# Reading a nanobody interface on a MoaD/ThiS family protein

The surface this nanobody covers combines a stretch of strand, a helix with the loop that follows it, and a neighbouring proline-containing loop. It mixes hydrophobic side chains with charged ones, and belongs to a MoaD/ThiS family protein from Myxococcia.

Target sequence: MCWQTWRTILKVKASFFGPIKRPWPEQSRQLEVGEGCTVEQLLSGLGYSPQDMRRVAVVRNGKRASLGTGLEEGDDLRFVLLAGGG

Starting nanobody: QVQLQESGGGLVQPGGSLRLSCAASGTILRIGKTGWYRQAPGKERELVASITPFGDIKYAESVEGRFTISRDNVKNTLYLQMNSLKPEDTAMYYCRDFFTGSWGQGTQVTVSS

Co-folded model of the target and the binder:
């Protein structure tokens, strides 16, 4: 899904903090994603369900971002579990 | 760039077993959701089994109880253990990495006496 375009591959860093489930044992990993990939598409490809995504906040380059945010080369993505402050 | 290579297919009698392997290469690890699909002649490619890095597993109803998907993250290898094989399982089997959208070239499984 993230790699539907073959023209441009972006490198982003993804880090998971707190009691959030992680797709790998280390806290951070560099990923290659296709141009036009969103935060939601990245998480879906890693195996997060829509339910999982509703409990996750993303901080992109130090600023809170939405799931619909488009990724760019060099992005630093930090994922944290939303506390139950509903 | 991720490359996927299936192996382990072949000709087997009904009731037999096969273990399919999908080796993955590249600098981006296949740590995301992965799965097995199959395509019988004249049919569309269908999901057989999928597994996430979190251990969430899904099977097609037609194979549940007979097939087991597993994954070795150290070896970057996805497996499909196929037991109690039936003629209806005859198909080209493909592994898929959902993160990259990549497909392997397929391995043929033929169940016939």
């Amino acid at each position: 899904m993230c790699w539907q375009t073959w023209r441009t591959i972006l490198k982003v860093k993804a880090s998971f903090f707190g009691p959030i489930k992680r797709p790998w044992p280390e806290q951070s990993r560099q990923l290659e994603v296709g141009e036009g990939c969103t935060v939601e598409q990245l998480l879906s490809g890693l195996g997060y369900s829509p339910q999982d995504m509703r409990r996750v906040a993303v901080v992109r380059n130090g600023k809170r971002a939405s799931l619909g945010t488009g990724l760019e080369e060099g992005d630093d993505l930090r994922f944290v579990l939303l506390a139950g402050g509903g | 760039q991720v490359q996927l290579q299936e192996s382990g297919g072949g000709l087997v009698q009904p009731g037999g077993s096969l273990r399919l392997s999908c080796a993955a290469s590249g600098t981006i690890l296949r740590i995301g959701k992965t799965g097995w699909y199959r395509q019988a002649p004249g049919k569309e490619r269908e999901l057989v089994a999928s597994i996430t890095p979190f251990g969430d597993i899904k099977y097609a109803e037609s194979v549940e109880g007979r097939f087991t998907i597993s994954r070795d993250n150290v070896k970057n290898t996805l497996y499909l253990q196929m037991n109690s094989l039936k003629p209806e399982d005859t198909a080209m089997y493909y592994c898929r990495d959902f993160f990259t959208g990549s497909w392997g070239q397929g391995t043929q499984v033929t169940v016939s006496s």

All structures here, and all gains, losses and ties, are computed rather than measured. Numbering runs sequentially along each chain and follows no antibody scheme.

At the start, the binder's CDR1 lies against target W24, R29 and E32, while CDR2 covers target K21 to P23, G47 and Y48. CDR3 reaches the hydrophobic patch between strand and helix. This is the first working design.

## Trial 1: G32S, F54W, F99A and T100W

The predicted call on G32S, F54W, F99A and T100W together is strongly unfavorable. Binder F54 and F99 originally make broad contacts, whereas G32 grazes the target helix and T100 rests on target W3. The variant cannot be placed reliably. Disturbing both phenylalanines is a plausible cause, but the four changes cannot be separated.

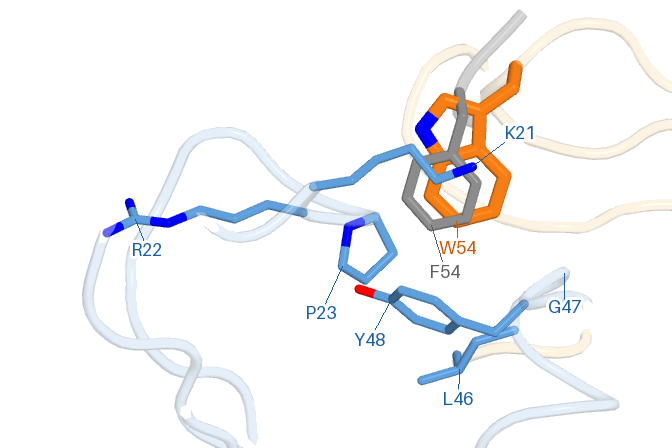
F54W is shown with the old side chain in gray, the new one in orange, and target K21 to P23 and L46 to Y48 in blue. Throughout, dashed lines are the polar contacts of just the one model drawn; the text goes by what most predictions agree on, which may be fewer bonds.

## Trial 2: K33V

With K33V, the binder is predicted to rank below the working design. Binder K33 in CDR1 forms a backbone-to-backbone hydrogen bond with target G45. Valine has the same backbone groups, but its branching might alter their presentation. Without a dependable pose, that remains a guess.

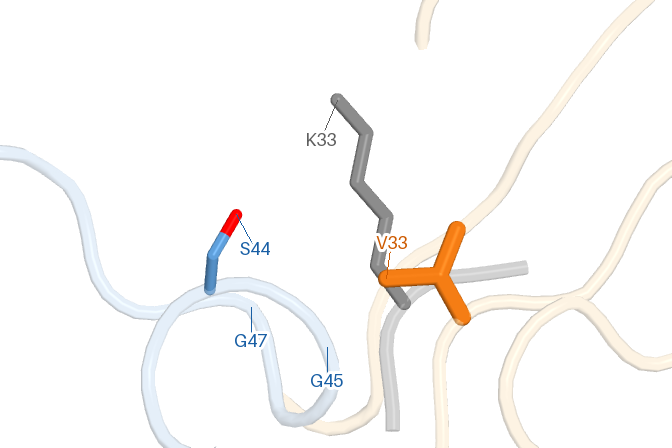
K33V is shown beside target S44, G45 and G47.

## Trial 3: I28T, L29Y, G32R and P53V

For the I28T, L29Y, G32R and P53V variant, the computed result is a large loss in binding. Beforehand, binder I28, L29 and P53 touch target E32, R29 and P23, respectively. No trustworthy complex emerges afterwards. Arginine may be hard to fit where binder G32 skims target G45 and L46, though any of the changes could contribute.

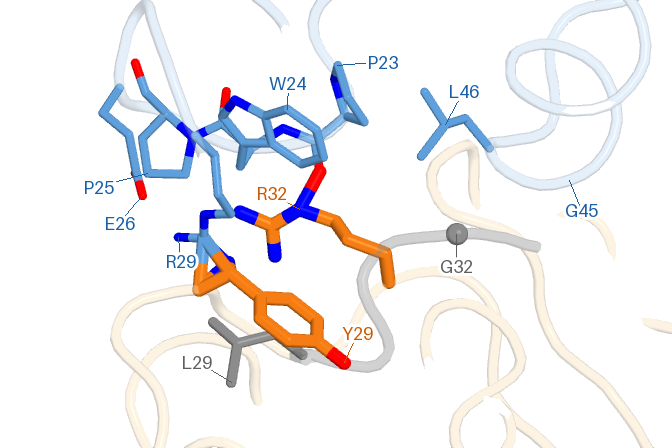
G32R and L29Y are shown with target P23 to E26, R29, G45 and L46.

## Trial 4: F99L

Due to F99L, the modelled interaction is reinforced. Leucine at this CDR3 position meets the same target residues as phenylalanine: L31, V33, L42, G45 and L46. The pose shifts, however, bringing binder T100 against target E32, while binder I28 leaves E32 and binder I31 leaves target W24 and R29. The smaller hydrophobic side chain may settle more comfortably into the patch. F99L is carried forward.

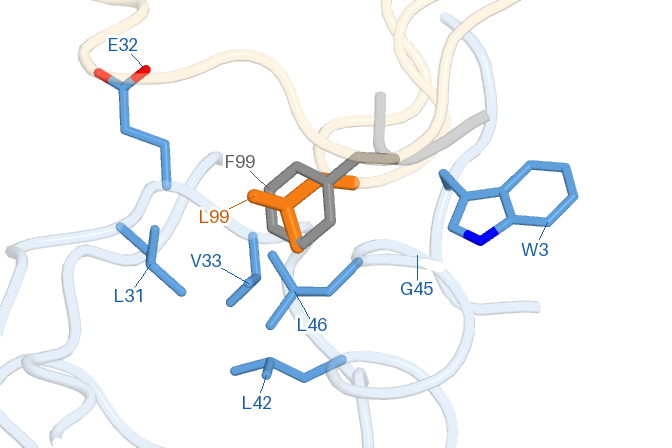
F99L is shown among target L31, V33, L42, G45 and L46.

## Trial 5: L29Y, R30M, P53I and G101L

Combining L29Y, R30M, P53I and G101L greatly weakens predicted binding. Binder position 29 loses target Q30, and position 30 loses both a salt bridge to target E26 and its contact with the like-charged target R29. Binder I53 still meets target P23, and binder L101 now lies against target W3 and R7. Contact with target L31 passes from binder L99 to I31. The CDR1 losses may matter, but no change is isolated.

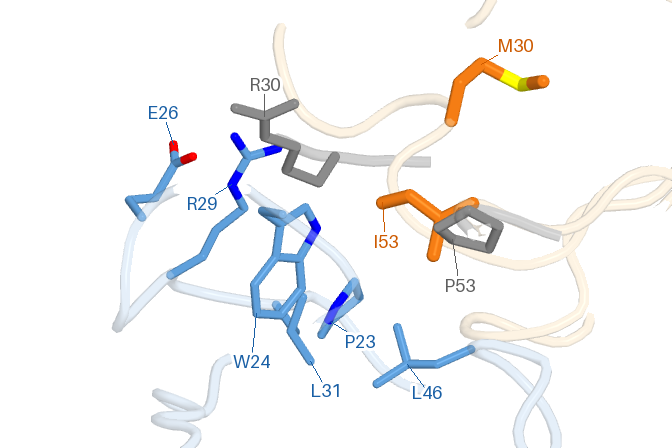
P53I and R30M are shown near target P23, W24, E26 and R29.

## Trial 6: I31H

With I31H in place, the binder is expected to outperform the working design. Isoleucine here has no lasting contact in the shifted pose. Histidine lies against target R29 and L31, hydrogen-bonds to R29, and adds a backbone hydrogen bond with target W24. A flat ring probably suits this site, since it can rest along both arginine and leucine. I31H joins F99L in the working design.

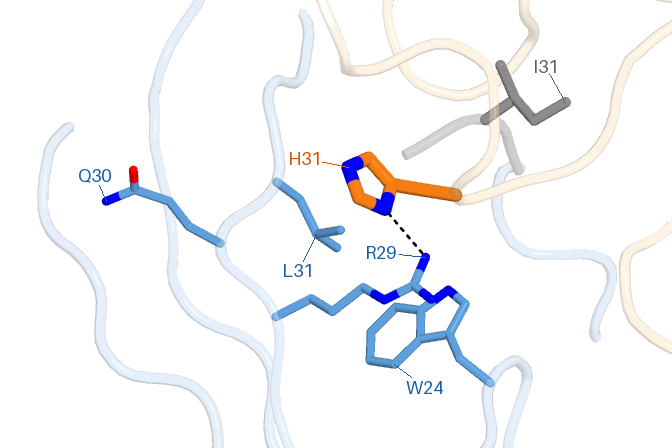
I31H is shown with target W24, R29, Q30 and L31.

## Trial 7: K58D

For K58D, the predicted effect on binding is neutral. Neither residue at this CDR2 position makes a persistent target contact, which probably explains why reversing the charge matters so little. The working design keeps K58.

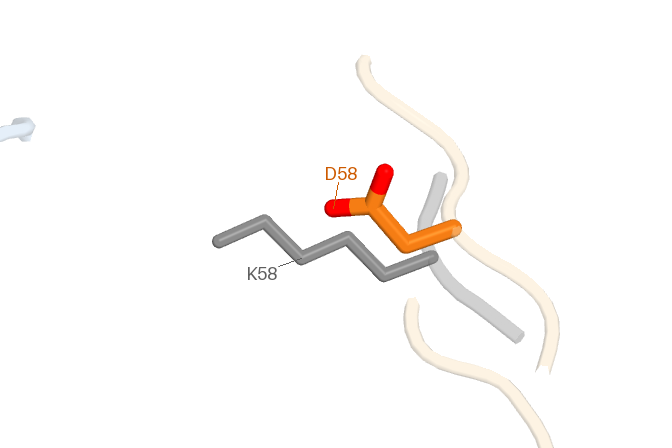
K58D is shown with no target residue close enough to draw.

## Trial 8: L99W

With L99W, the binder is predicted to fall far below the working design. Tryptophan retains target L31, L42, G45 and L46, reaches V33, and hydrogen-bonds to the backbone of E32. Meanwhile, binder T100 loses target I9 and E32, and binder R96 loses target W3. The large ring seems to gain its contacts by displacing its neighbours.

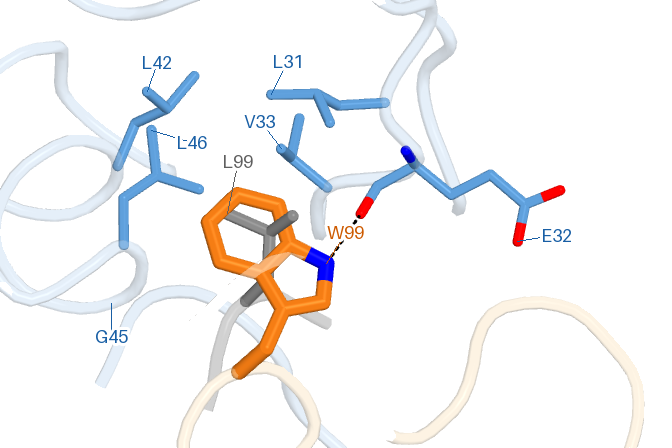
L99W is shown against target L31 to V33, L42, G45 and L46.

## Trial 9: K33W

Computed binding for K33W shows a heavy loss against the working design. The variant has no reliable pose, so the fate of the backbone bond to target G45 is unknown. Since valine also does worse, the position may prefer a slender, flexible side chain or lysine's charge.

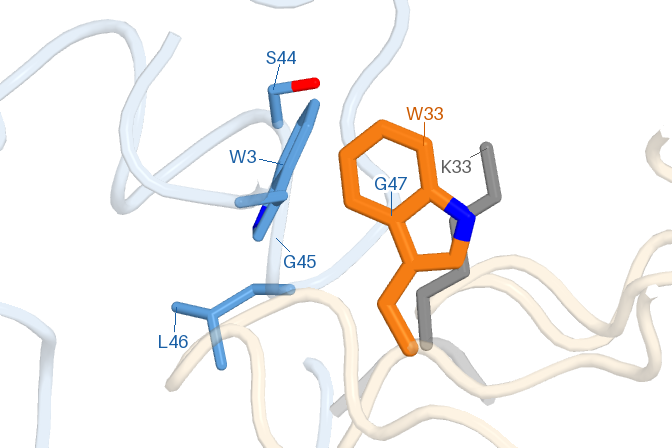
K33W is laid onto the earlier design's pose, near target W3 and S44 to G47.

## Trial 10: F98Y

F98Y leaves the modelled interaction essentially undisturbed. This CDR3 position exchanges a backbone hydrogen bond with target W3 for packing against the same residue. The added hydroxyl appears tolerated without offering an advantage, and F98 stays.

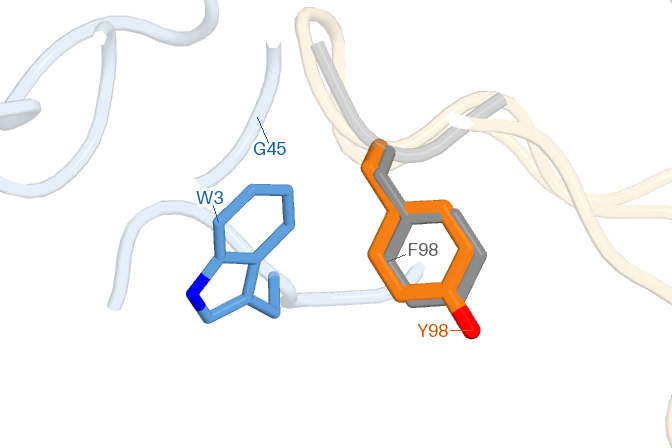
F98Y is shown with target W3 and G45.

## Trial 11: T100W

T100W weakens predicted binding. Like threonine, tryptophan sits against target I9 and E32, and it adds a hydrogen bond to the E32 backbone. The contacts do not explain the loss, but they do show that an extra hydrogen bond is no guarantee of improvement.

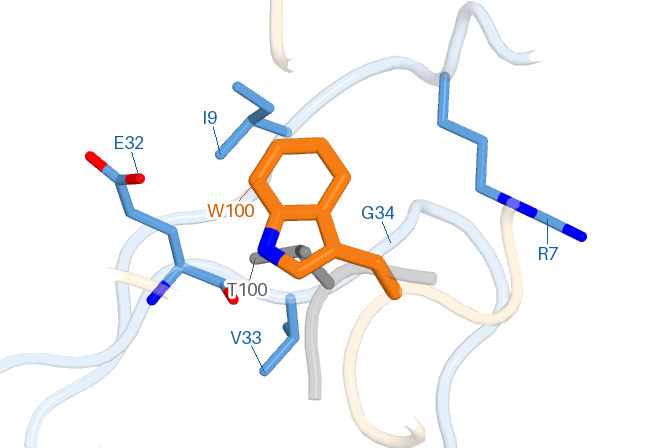
T100W is shown near target R7, I9 and E32 to G34.

## Trial 12: F54A

With F54A in place, the binder is predicted to underperform the working design by a wide margin. The phenylalanine spans two target loops, touching K21, R22, P23, G47 and Y48. Alanine makes only a backbone-to-backbone bond with target P23, although binder P53 gains target W24 and L46. These additions apparently cannot replace the ring's broad packing surface.

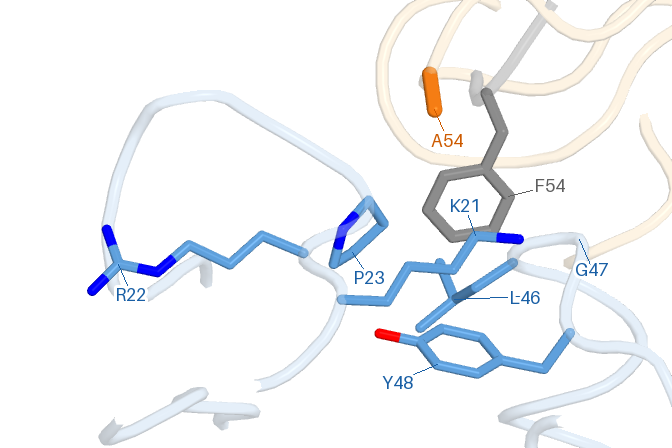
F54A is shown with target K21 to P23 and L46 to Y48.

## Trial 13: P53S

The computed verdict on P53S is strongly unfavorable. Serine still touches target P23, and the only contact lost is elsewhere, between binder R96 and target W3. That hardly accounts for so large a drop. Proline restricts the backbone, so it may hold CDR2 in a shape that presents the adjacent F54.

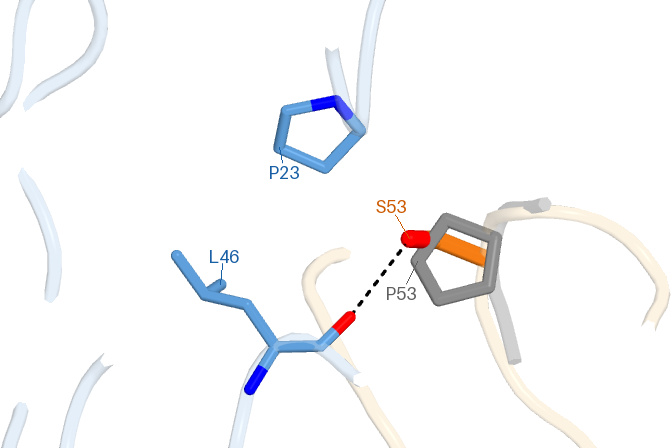
P53S is shown beside target P23 and L46.

## Trial 14: I28T, R30S, H31Y and G101S

With I28T, R30S, H31Y and G101S, the binder is predicted to rank above the working design. Binder Y31 preserves histidine's hydrogen bonds and packing at target W24, R29 and L31. Binder S101 gains a backbone hydrogen bond with target R7, where glycine only brushed target W3. Binder positions 28 and 30 have little contact before or after.

Elsewhere, binder R96 loses target W3 and binder L99 loses target L42. The new bond may help, but the credit belongs to the group, and all four changes are carried forward.

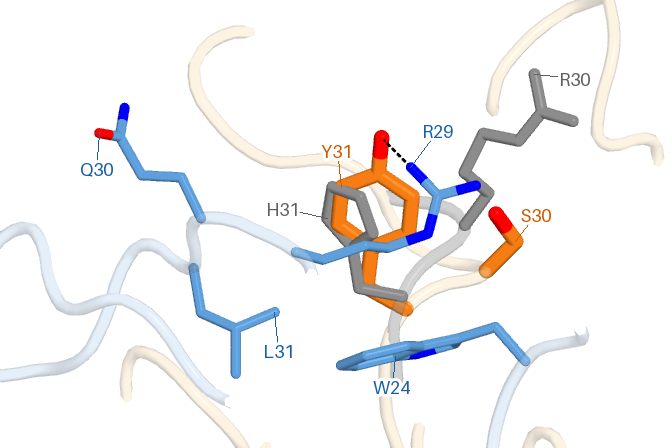
H31Y and R30S are shown with target W24, R29, Q30 and L31.

## Trial 15: F98Y

On this background, F98Y gives predicted parity with the working design. Phenylalanine only grazes target G45, while tyrosine rests against it more fully. The closer contact brings no clear benefit, so F98 again stays.

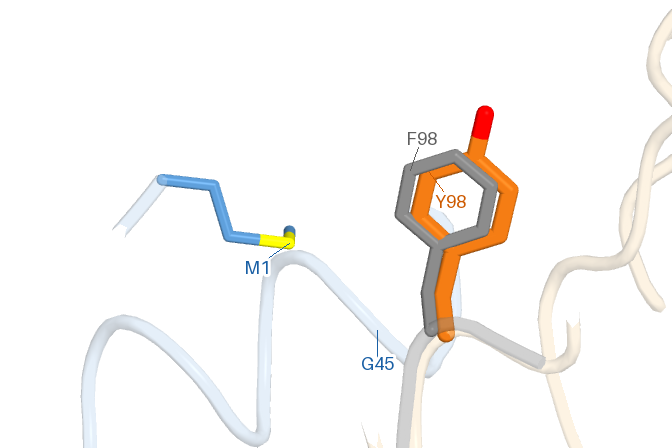
F98Y is shown near target M1 and G45.

## Trial 16: Y31F

Under Y31F, the modelled interaction holds steady. Phenylalanine gives up the hydrogen bond to target R29, but keeps the backbone bond with target W24 and the packing against target R29 and L31. This suggests that the ring matters more than its hydroxyl. The working design retains Y31.

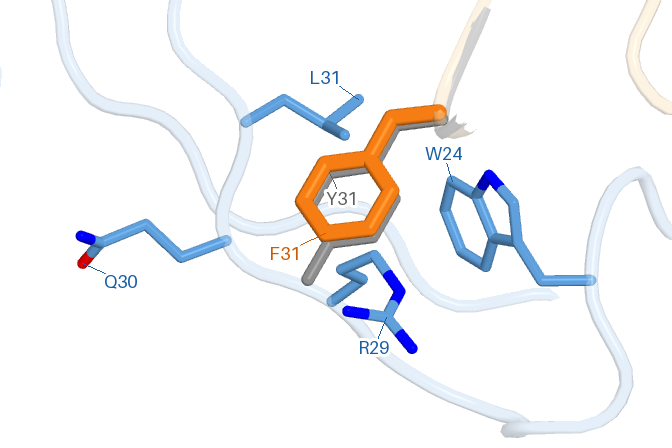
Y31F is shown against target W24, R29, Q30 and L31.

## The final design and what this target wants

The best design overall comes from trial 14. It differs from the start by I28T, R30S, I31Y, F99L and G101S, and is predicted to bind far better, with a confidently modelled interface.

Final nanobody: QVQLQESGGGLVQPGGSLRLSCAASGTTLSYGKTGWYRQAPGKERELVASITPFGDIKYAESVEGRFTISRDNVKNTLYLQMNSLKPEDTAMYYCRDFLTSSWGQGTQVTVSS

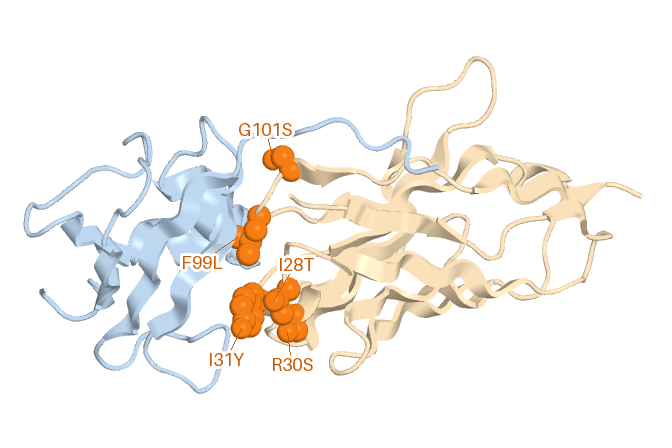
The whole final complex is shown with the target in pale blue, the binder in pale orange, and side chains that differ from the start as orange spheres.

The predictions favor three main packing positions on the binder. Position 54 suits phenylalanine, bridging the target loops around P23 and G47, with proline kept beside it at 53. Position 99 suits leucine over phenylalanine or tryptophan; in the final model it lies against target G45 and L46 and shares a backbone bond with target G34. Position 31 suits an aromatic ring against target R29 and L31, with the hydroxyl optional.

Around these, the predictions favor keeping binder K33, whose backbone pairs with target G45, and binder T100, against target I9 and E32. Binder S101 bonds to target R7, though its individual value is untested. Binder positions 58 and 98 tolerate the changes tried.

The changes to avoid are tryptophan at binder positions 33, 99 or 100, valine at 33, serine at 53 and alanine at 54. On this surface, the models reward a side chain that fits with its neighbours more than one that simply adds contacts.